Biochemist: The target is an Actinomycetes peptidyl-tRNA hydrolase: MRPDYDPHDDPPWAMQLVVRAEKADPPEHAAVCEAAATAVVRLLTDPRATEPDGEWRDAVREWEARRIRKVTRRARGVRWPEAEALPGVTVEHAGAQVRAFPPSPVSDVPPELAKLQVAGLDLAEAQEPGPVPEPPYAVIAVNPDVTITTGKAAAQCGHAAQLLLRQGRRKDVAAWVDGDARVHLTRDVPWRQAVKKAAVAVRDGGFTEVPPGTMTAIAWIVRK

The starting design is a 64-residue minibinder: MLTEEELKKIYNEVQKKFGVDPAFMLYNPKLRKKMLKFLEGKLSEEEIKQFMKFVKKKLEEELQ

This is the structural model for those sequences.
């Protein structure tokens, strides 16, 4: 009798994020992270996720009851419109396009997404920070001692935005969501100062090269 | 025992063969079966077990 290579009765759940990364004129690192964070929040606040009969409601609740995880994938050429044909939320921001998909067990990922490359999404940073949006917006800072690719940074920014949505001050969160959940990834606030401002912090669960419990990203809302 | 370099090579071979990242074949019953059938022609049972652990590790690294 051959060993069973199905290691689990309960496959992990994840939200899939797809970044459009064409060879010509690829998006910038910060723009992708900002778009991904907004896309996560817009998915979670979409009527399909929030309404009693919404088609995504049960999936979001199941996912959030588990270990919340995200996967970032790259799409090029015809792979992008194929991903767009599936239910989800696309954010276009500062030259980046990111589509967030309702969370599911990894066993249920549609073929159109399963074939997309996961590893190796690493995009250039602009020499200058992008413009700060008009309030309200969320600021996200990534721990400078953590070196990660764009794909992983986008997922961490998505975590920070999701935590902010769920744990932020109610009035601040409401204003932010009503203002389209705009995000600014800062590189100009020193980490120690940013930590003092943080409303939420993402901590590593031991899946990276950093010690477990390390703050990987933080976020807060600027209302005015 | 396969080395990490050999495991990476087999990982890439599976990805080329099926056009899907092996990390996302692991929990899909149809794709998992296809991957195992391909590996049975190339690896011992012990080596397949080692490779599937490697694939699971790669999945966990990609899950953020």
């Amino acid at each position: 009798m051959r060993p069973d290579y199905d290691p689990h009765d309960d496959p992990p759940w994840a939200m899939q994020l797809v970044v459009r990364a064409e060879k010509a004129d690829p998006p910038e690192h910060a723009a992708v992270c900002e778009a991904a964070a907004t896309a996560v929040v817009r998915l979670l606040t979409d009527p399909r996720a929030t309404e009693p009969d919404g088609e995504w409601r049960d999936a979001v609740r199941e996912w959030e009851a588990r270990r919340i995880r995200k996967v970032t994938r790259r799409a090029r050429g015809v792979r992008w419109p194929e991903a767009e044909a599936l239910p989800g939320v696309t954010v276009e921001h500062a030259g980046a396009q990111v589509r967030a998909f309702p969370p599911s067990p990894v066993s249920d990922v549609p073929p159109e997404l399963a074939k997309l490359q996961v590893a190796g999404l690493d995009l250039a940073e602009a020499q200058e920070p992008g413009p700060v949006p008009e309030p309200p917006y969320a600021v996200i800072a990534v721990n400078p001692d953590v070196t990660i690719t764009t794909g992983k940074a986008a997922a961490q920014c998505g975590h920070a935005a999701q935590l902010l949505l769920r744990q932020g001050r109610r009035k601040d969160v409401a204003a932010w969501v009503d203002g389209d959940a705009r995000v600014h990834l800062t590189r100009d606030v020193p980490w120690r100062q940013a930590v003092k401002k943080a409303a939420v912090a993402v901590r590593d669960g031991g899946f990276t090269e950093v010690p477990p419990g390390t703050m990987t990203a933080i976020a807060w809302i600027v209302r005015k | 025992m396969l080395t990490e370099e050999e495991l990476k090579k087999i990982y890439n071979e599976v990805q080329k063969k099926f056009g899907v990242d092996p990390a996302f074949m692991l929990y899909n019953p149809k794709l998992r079966k296809k991957m195992l059938k391909f590996l049975e022609g190339k690896l011992s049972e012990e080596e397949i077990k080692q490779f599937m652990k490697f694939v699971k590790k790669k999945l966990e690294e990609e899950l953020q």

Where do they meet?

Structural biologist: On the target's proline-rich N-terminal loop, the strand around Arg69 and Val71, and nearby loops and helices. The binder uses mainly Phe24, Tyr27 and its C-terminal end. All structures and effects on binding here are computed estimates, untested by experiment.

Biochemist: What do Tyr27Gln and Leu59Tyr do to the starting design?

Structural biologist: They are predicted to destabilize the complex, and no reliable pose emerges. Tyr27 lay against the target's Pro7, Pro11, Pro12, Val106 and Ser107, while Leu59 grazed Pro12. Aromatic rings stack well on prolines, so glutamine may fit poorly, though either swap could be responsible.

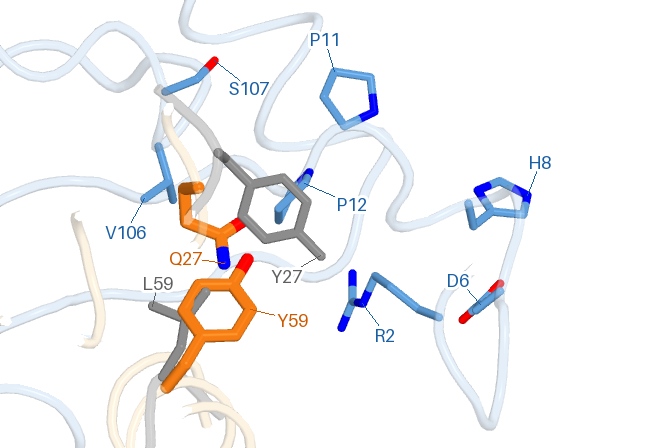
Tyr27Gln and Leu59Tyr near the target's Pro11, Pro12 and Val106, with old side chains gray, new ones orange and target residues blue. Dashes in these pictures mark polar contacts in a single prediction; some don't hold up in repeat predictions, and the text doesn't count them.

Biochemist: And Glu62Ala with Gln64Val?

Structural biologist: This design is predicted to stabilize the complex greatly and becomes the running best. Ala62 only brushes the target's Val118, where glutamate packed. At the binder's tip, Val64 keeps the backbone hydrogen bonds to the target's Lys70 and His159, trades a hydrogen bond to Gln156 for packing, and reaches Phe207. Both sites may prefer nonpolar side chains.

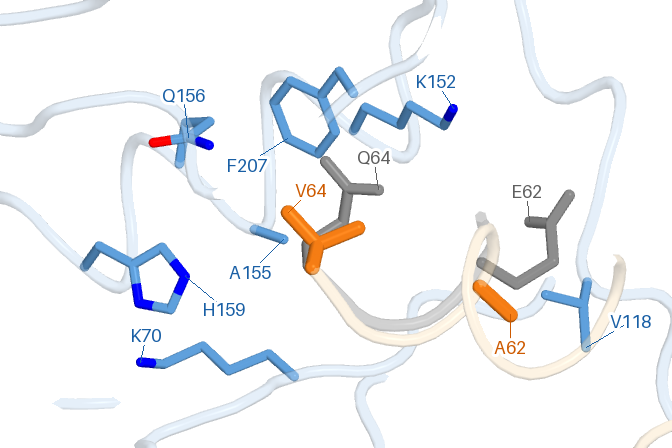
Gln64Val and Glu62Ala with the target's Lys70, Val118, Gln156 and Phe207.

Biochemist: Building on that, what about Arg32Lys and Leu36Tyr?

Structural biologist: The prediction is a less stable complex. In helix 3, Arg32 grazed the target's Tyr5 and lysine grazes Arg2 instead, while neither residue at 36 makes steady contact. The binder's Glu60 also loses its salt bridge to the target's Arg69, which may matter.

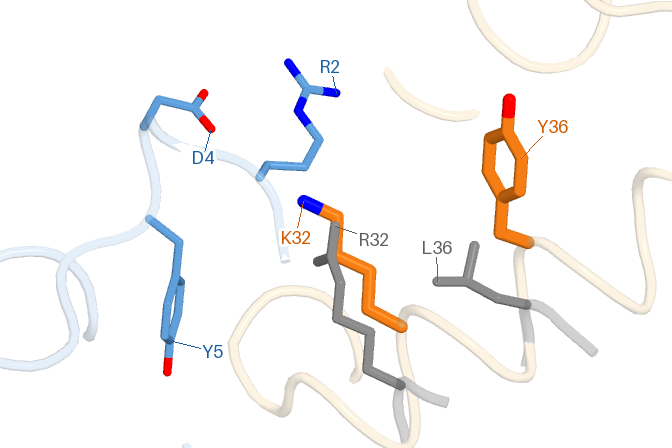
Arg32Lys and Leu36Tyr near the target's Arg2 and Tyr5.

Biochemist: How do Phe24Tyr and Arg32Met fare?

Structural biologist: They are predicted to destabilize the complex severely, leaving the pose uncertain. Phe24, in helix 2, sat against the target's Val71, Arg73, Val106 and Val118. That largely greasy patch may not accommodate a hydroxyl, although Arg32 changes too.

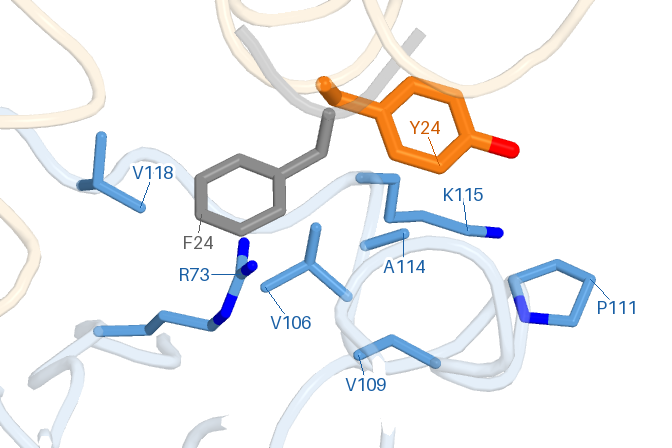
Phe24Tyr among the target's Arg73, Val106 and Val118.

Biochemist: Val20Asn with Pro29Leu?

Structural biologist: Destabilization is predicted. The binder's loop residue Val20 packed against the target's Ala114, which polar asparagine hardly reaches. New contacts, from Leu29 to the target's His8 and Lys56 to its Tyr5, apparently don't compensate.

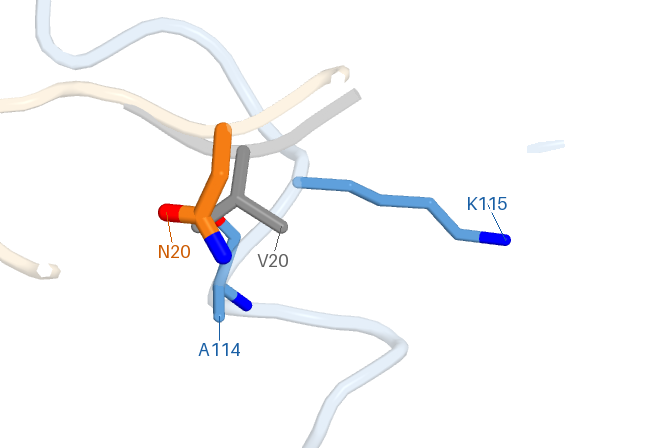
Val20Asn beside the target's Ala114 and Lys115.

Biochemist: What happens with Leu63Tyr and Val64Pro?

Structural biologist: The complex is predicted to be much less stable, with no dependable pose. Leu63 rested on the target's Pro12 and Arg69, where tyrosine may be too bulky. Proline lacks an amide hydrogen, so it could disrupt Val64's backbone bonding to the target's Lys70.

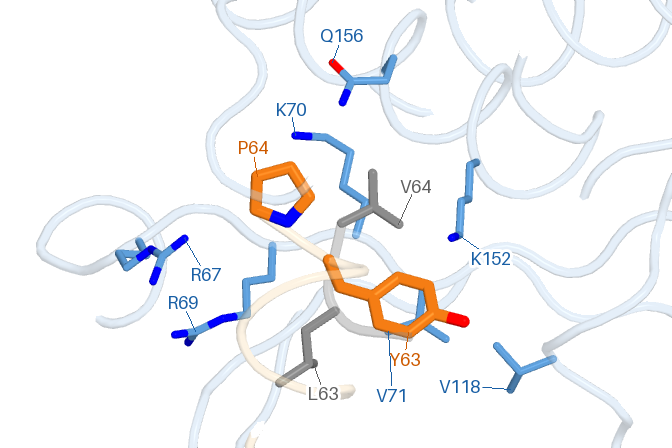
Val64Pro and Leu63Tyr near the target's Arg69 and Lys70.

Biochemist: And Pro29Gln with Val64Tyr?

Structural biologist: These are predicted to destabilize the complex. Position 29 has no steady contact before or after. Tyr64 keeps the backbone bonds but gives up the target's Gln156 and Phe207 for Gly151, suggesting that compact valine fits better.

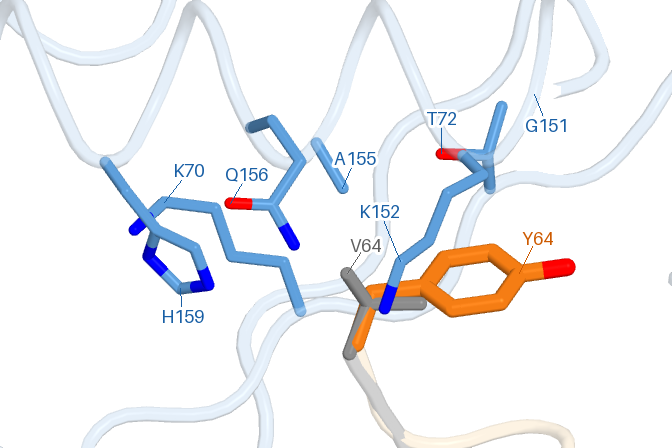
Val64Tyr near the target's Gly151, Lys152 and Gln156.

Biochemist: Asn28Asp with Glu60Arg?

Structural biologist: A large loss of stability is predicted. Asp28 loses asparagine's faint contact with the target's Ser107. Arg60, in helix 4, packs on the target's Phe207 but forfeits the Arg69 salt bridge, and like charges may now repel. The binder's Val20 also leaves the target's Ala114.

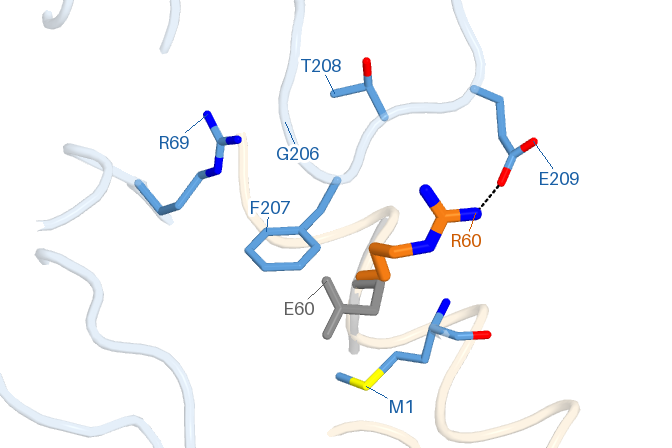
Glu60Arg with the target's Arg69 and Phe207.

Biochemist: What about Glu60Asn and Leu63Lys?

Structural biologist: They are predicted to destabilize the complex heavily, and the binder can't be placed reliably. Both original residues met the target's Arg69. Removing the acid and adding a positive charge plausibly makes that arginine an unfavorable neighbor.

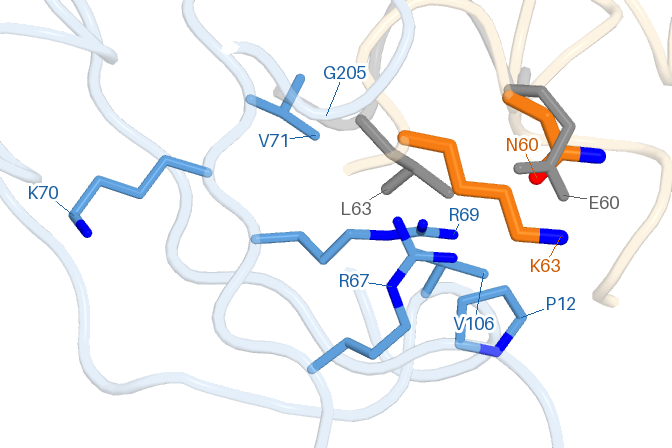
Leu63Lys and Glu60Asn, laid onto the earlier design's pose, near the target's Pro12 and Arg69.

Biochemist: Gly19Asp with Phe24Trp?

Structural biologist: The complex comes out less stable in the prediction. Gly19 skimmed the target's Lys115, and aspartate forms a salt bridge with its Arg79. Trp24 gains the target's Val109 but loses Val71 and Val118, perhaps because the larger ring sits differently. The binder's Ala62 picks up Val118, but its Glu60 salt bridge goes.

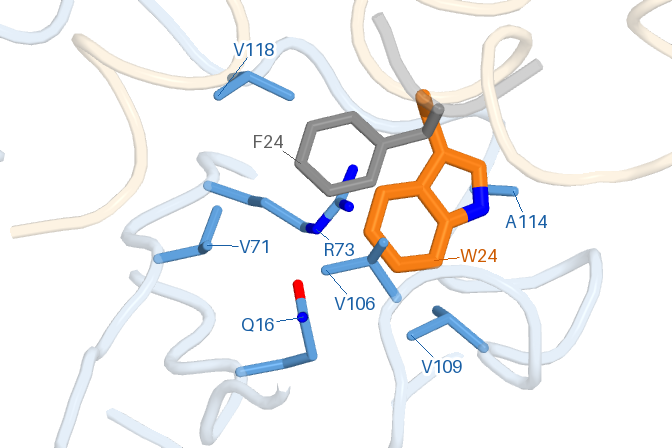
Phe24Trp among the target's Val71, Val106, Val109 and Val118.

Biochemist: How about Leu36Ile and Leu59Phe?

Structural biologist: Strong destabilization is predicted, without a trustworthy pose. Leu36 had no steady contact and Leu59 only brushed the target's Val106, so the contacts explain little. A ring at 59 may crowd the interface or the binder itself.

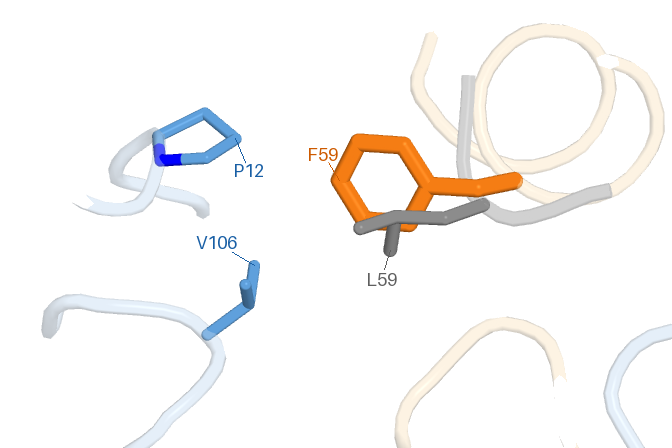
Leu59Phe near the target's Pro12 and Val106.

Biochemist: Asp21Ser with Arg32Leu?

Structural biologist: This design is predicted to destabilize the complex. Ser21 still skims the target's Ala114 but no longer Val118, and Leu32 loses arginine's light touch on Tyr5. The binder's Phe24 also slips off the target's Arg73. These small changes offer no clear cause.

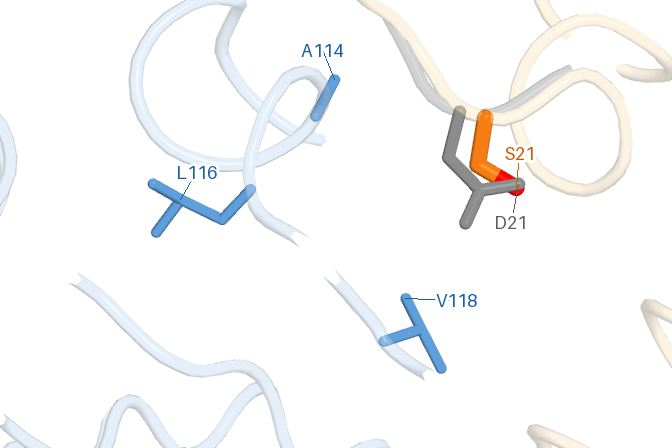
Asp21Ser near the target's Ala114 and Val118.

Biochemist: And Tyr27Met with Leu36Lys?

Structural biologist: Predicted stability drops sharply. Met27 keeps the target's Pro12 and Val106 and reaches Pro7, but loses Pro11 and Ser107; a flexible chain may substitute poorly for a flat ring. Lys36, like leucine, has no steady contact, and the binder's Phe24 again leaves the target's Arg73.

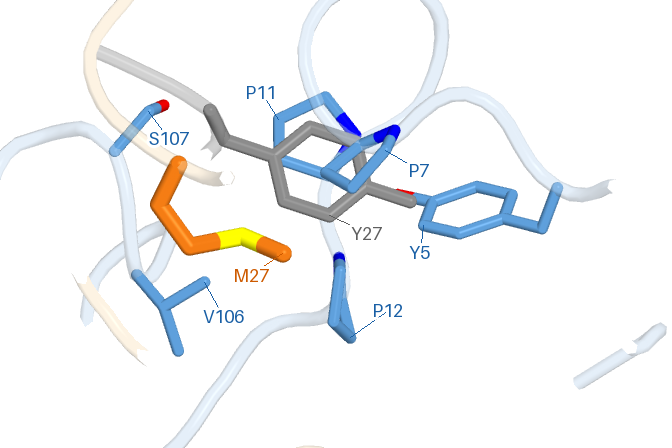
Tyr27Met with the target's Pro7, Pro11, Pro12 and Ser107.

Biochemist: What do Leu26Tyr and Lys49Met do?

Structural biologist: They are predicted to stabilize the complex, giving a new running best. Neither position had a steady contact. Now Tyr26 lies on the target's Pro7 and Met49 on its Tyr5, while the binder's Tyr27 adds Pro7 and a hydrogen bond to Asp9. Covering more of that N-terminal loop probably helps.

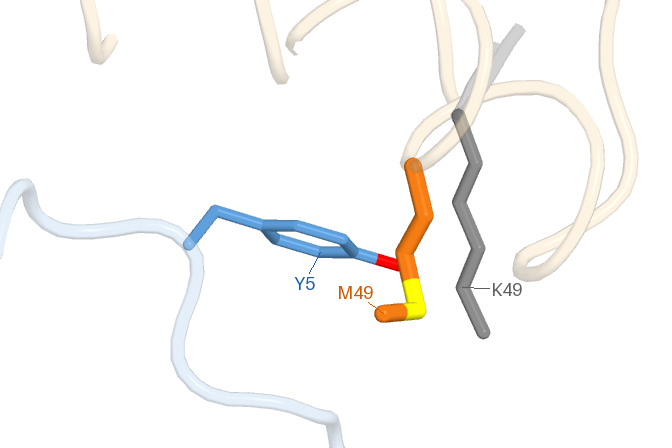
Lys49Met beside the target's Tyr5.

Biochemist: On that background, Val20Ile and Ala62Leu?

Structural biologist: The pair is predicted to stabilize the complex further, and this becomes the running best. Ile20 keeps valine's contact with the target's Ala114. Leu62 packs against the target's Val118, which alanine hardly reached, and the binder's Asp21 joins it. Larger aliphatic groups may fill this region better.

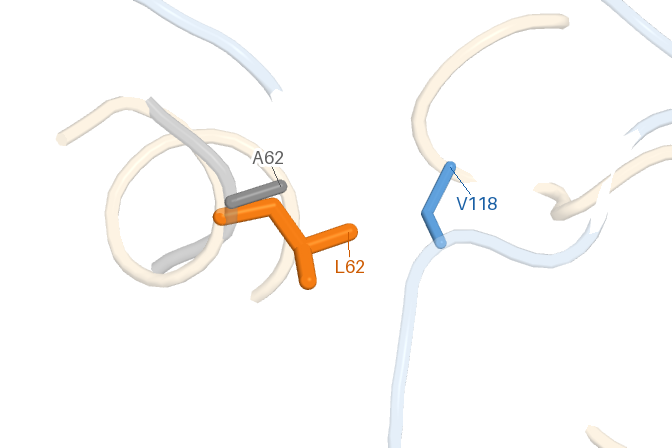
Ala62Leu beside the target's Val118.

Biochemist: Asp21Ile with Leu63Tyr?

Structural biologist: They are predicted to destabilize the complex markedly, and the pose becomes unreliable. Asp21 lay against the target's Val118, and Leu63 against Pro12 and Arg69. Tyr63 has now accompanied an uncertain pose with different partner swaps, which casts suspicion on it.

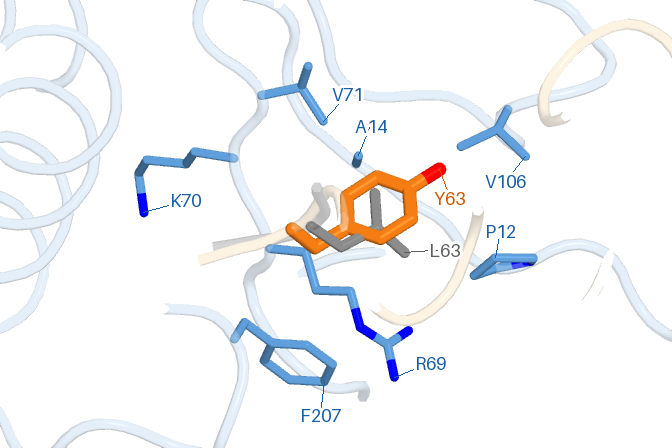
Leu63Tyr near the target's Pro12, Arg69 and Val71.

Biochemist: And Phe24Arg with Leu63Phe?

Structural biologist: Again the predicted destabilization is large, with no credible pose. Arginine would put a charge among the target's Val71, Val106 and Val118, where Phe24 packed. Phe63 would bring a ring to leucine's place beside the target's Pro12 and Arg69. Either could be disruptive.

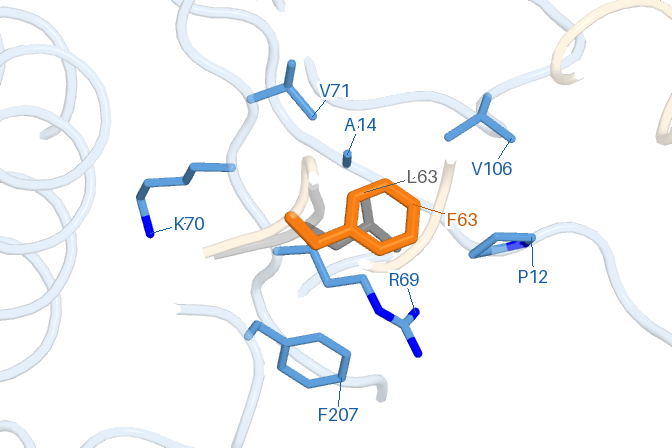
Leu63Phe near the target's Pro12, Arg69 and Val71.

Biochemist: Which design is best overall?

Structural biologist: The one carrying Val20Ile, Leu26Tyr, Lys49Met, Glu62Leu and Gln64Val relative to the start. It has a confidently modelled interface and is predicted to form a far more stable complex: MLTEEELKKIYNEVQKKFGIDPAFMYYNPKLRKKMLKFLEGKLSEEEIMQFMKFVKKKLEELLV

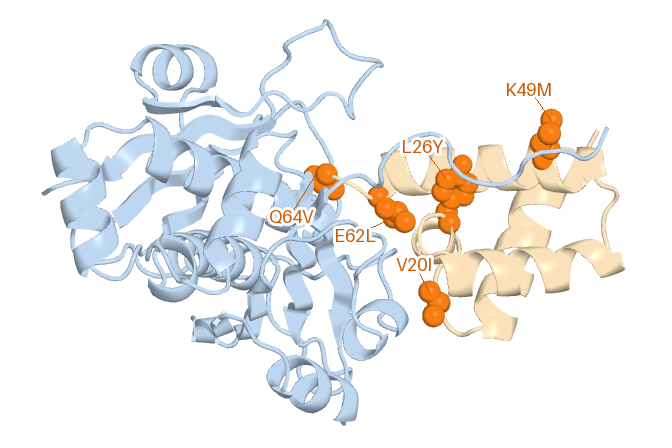
The final complex, with the target pale blue, the binder pale orange and side chains that differ from the start as orange spheres.

Biochemist: So what does this target want from a binder?

Structural biologist: The predictions favor Phe24 on the target's valine patch, Tyr26 and Tyr27 on its N-terminal prolines, and nonpolar Met49 on its Tyr5. They favor aliphatic side chains at binder positions 20, 62 and 63, against the target's Ala114, Val118 and Pro12 respectively. Acidic Glu60 pairs with the target's Arg69, and compact Val64 preserves backbone bonds to its Lys70 and His159.

They disfavor replacing Phe24 or Tyr27, rings at 59 or 63, proline or tyrosine at 64, and positive charges near the target's Arg69. Because every swap came with a partner, each individual preference remains an inference.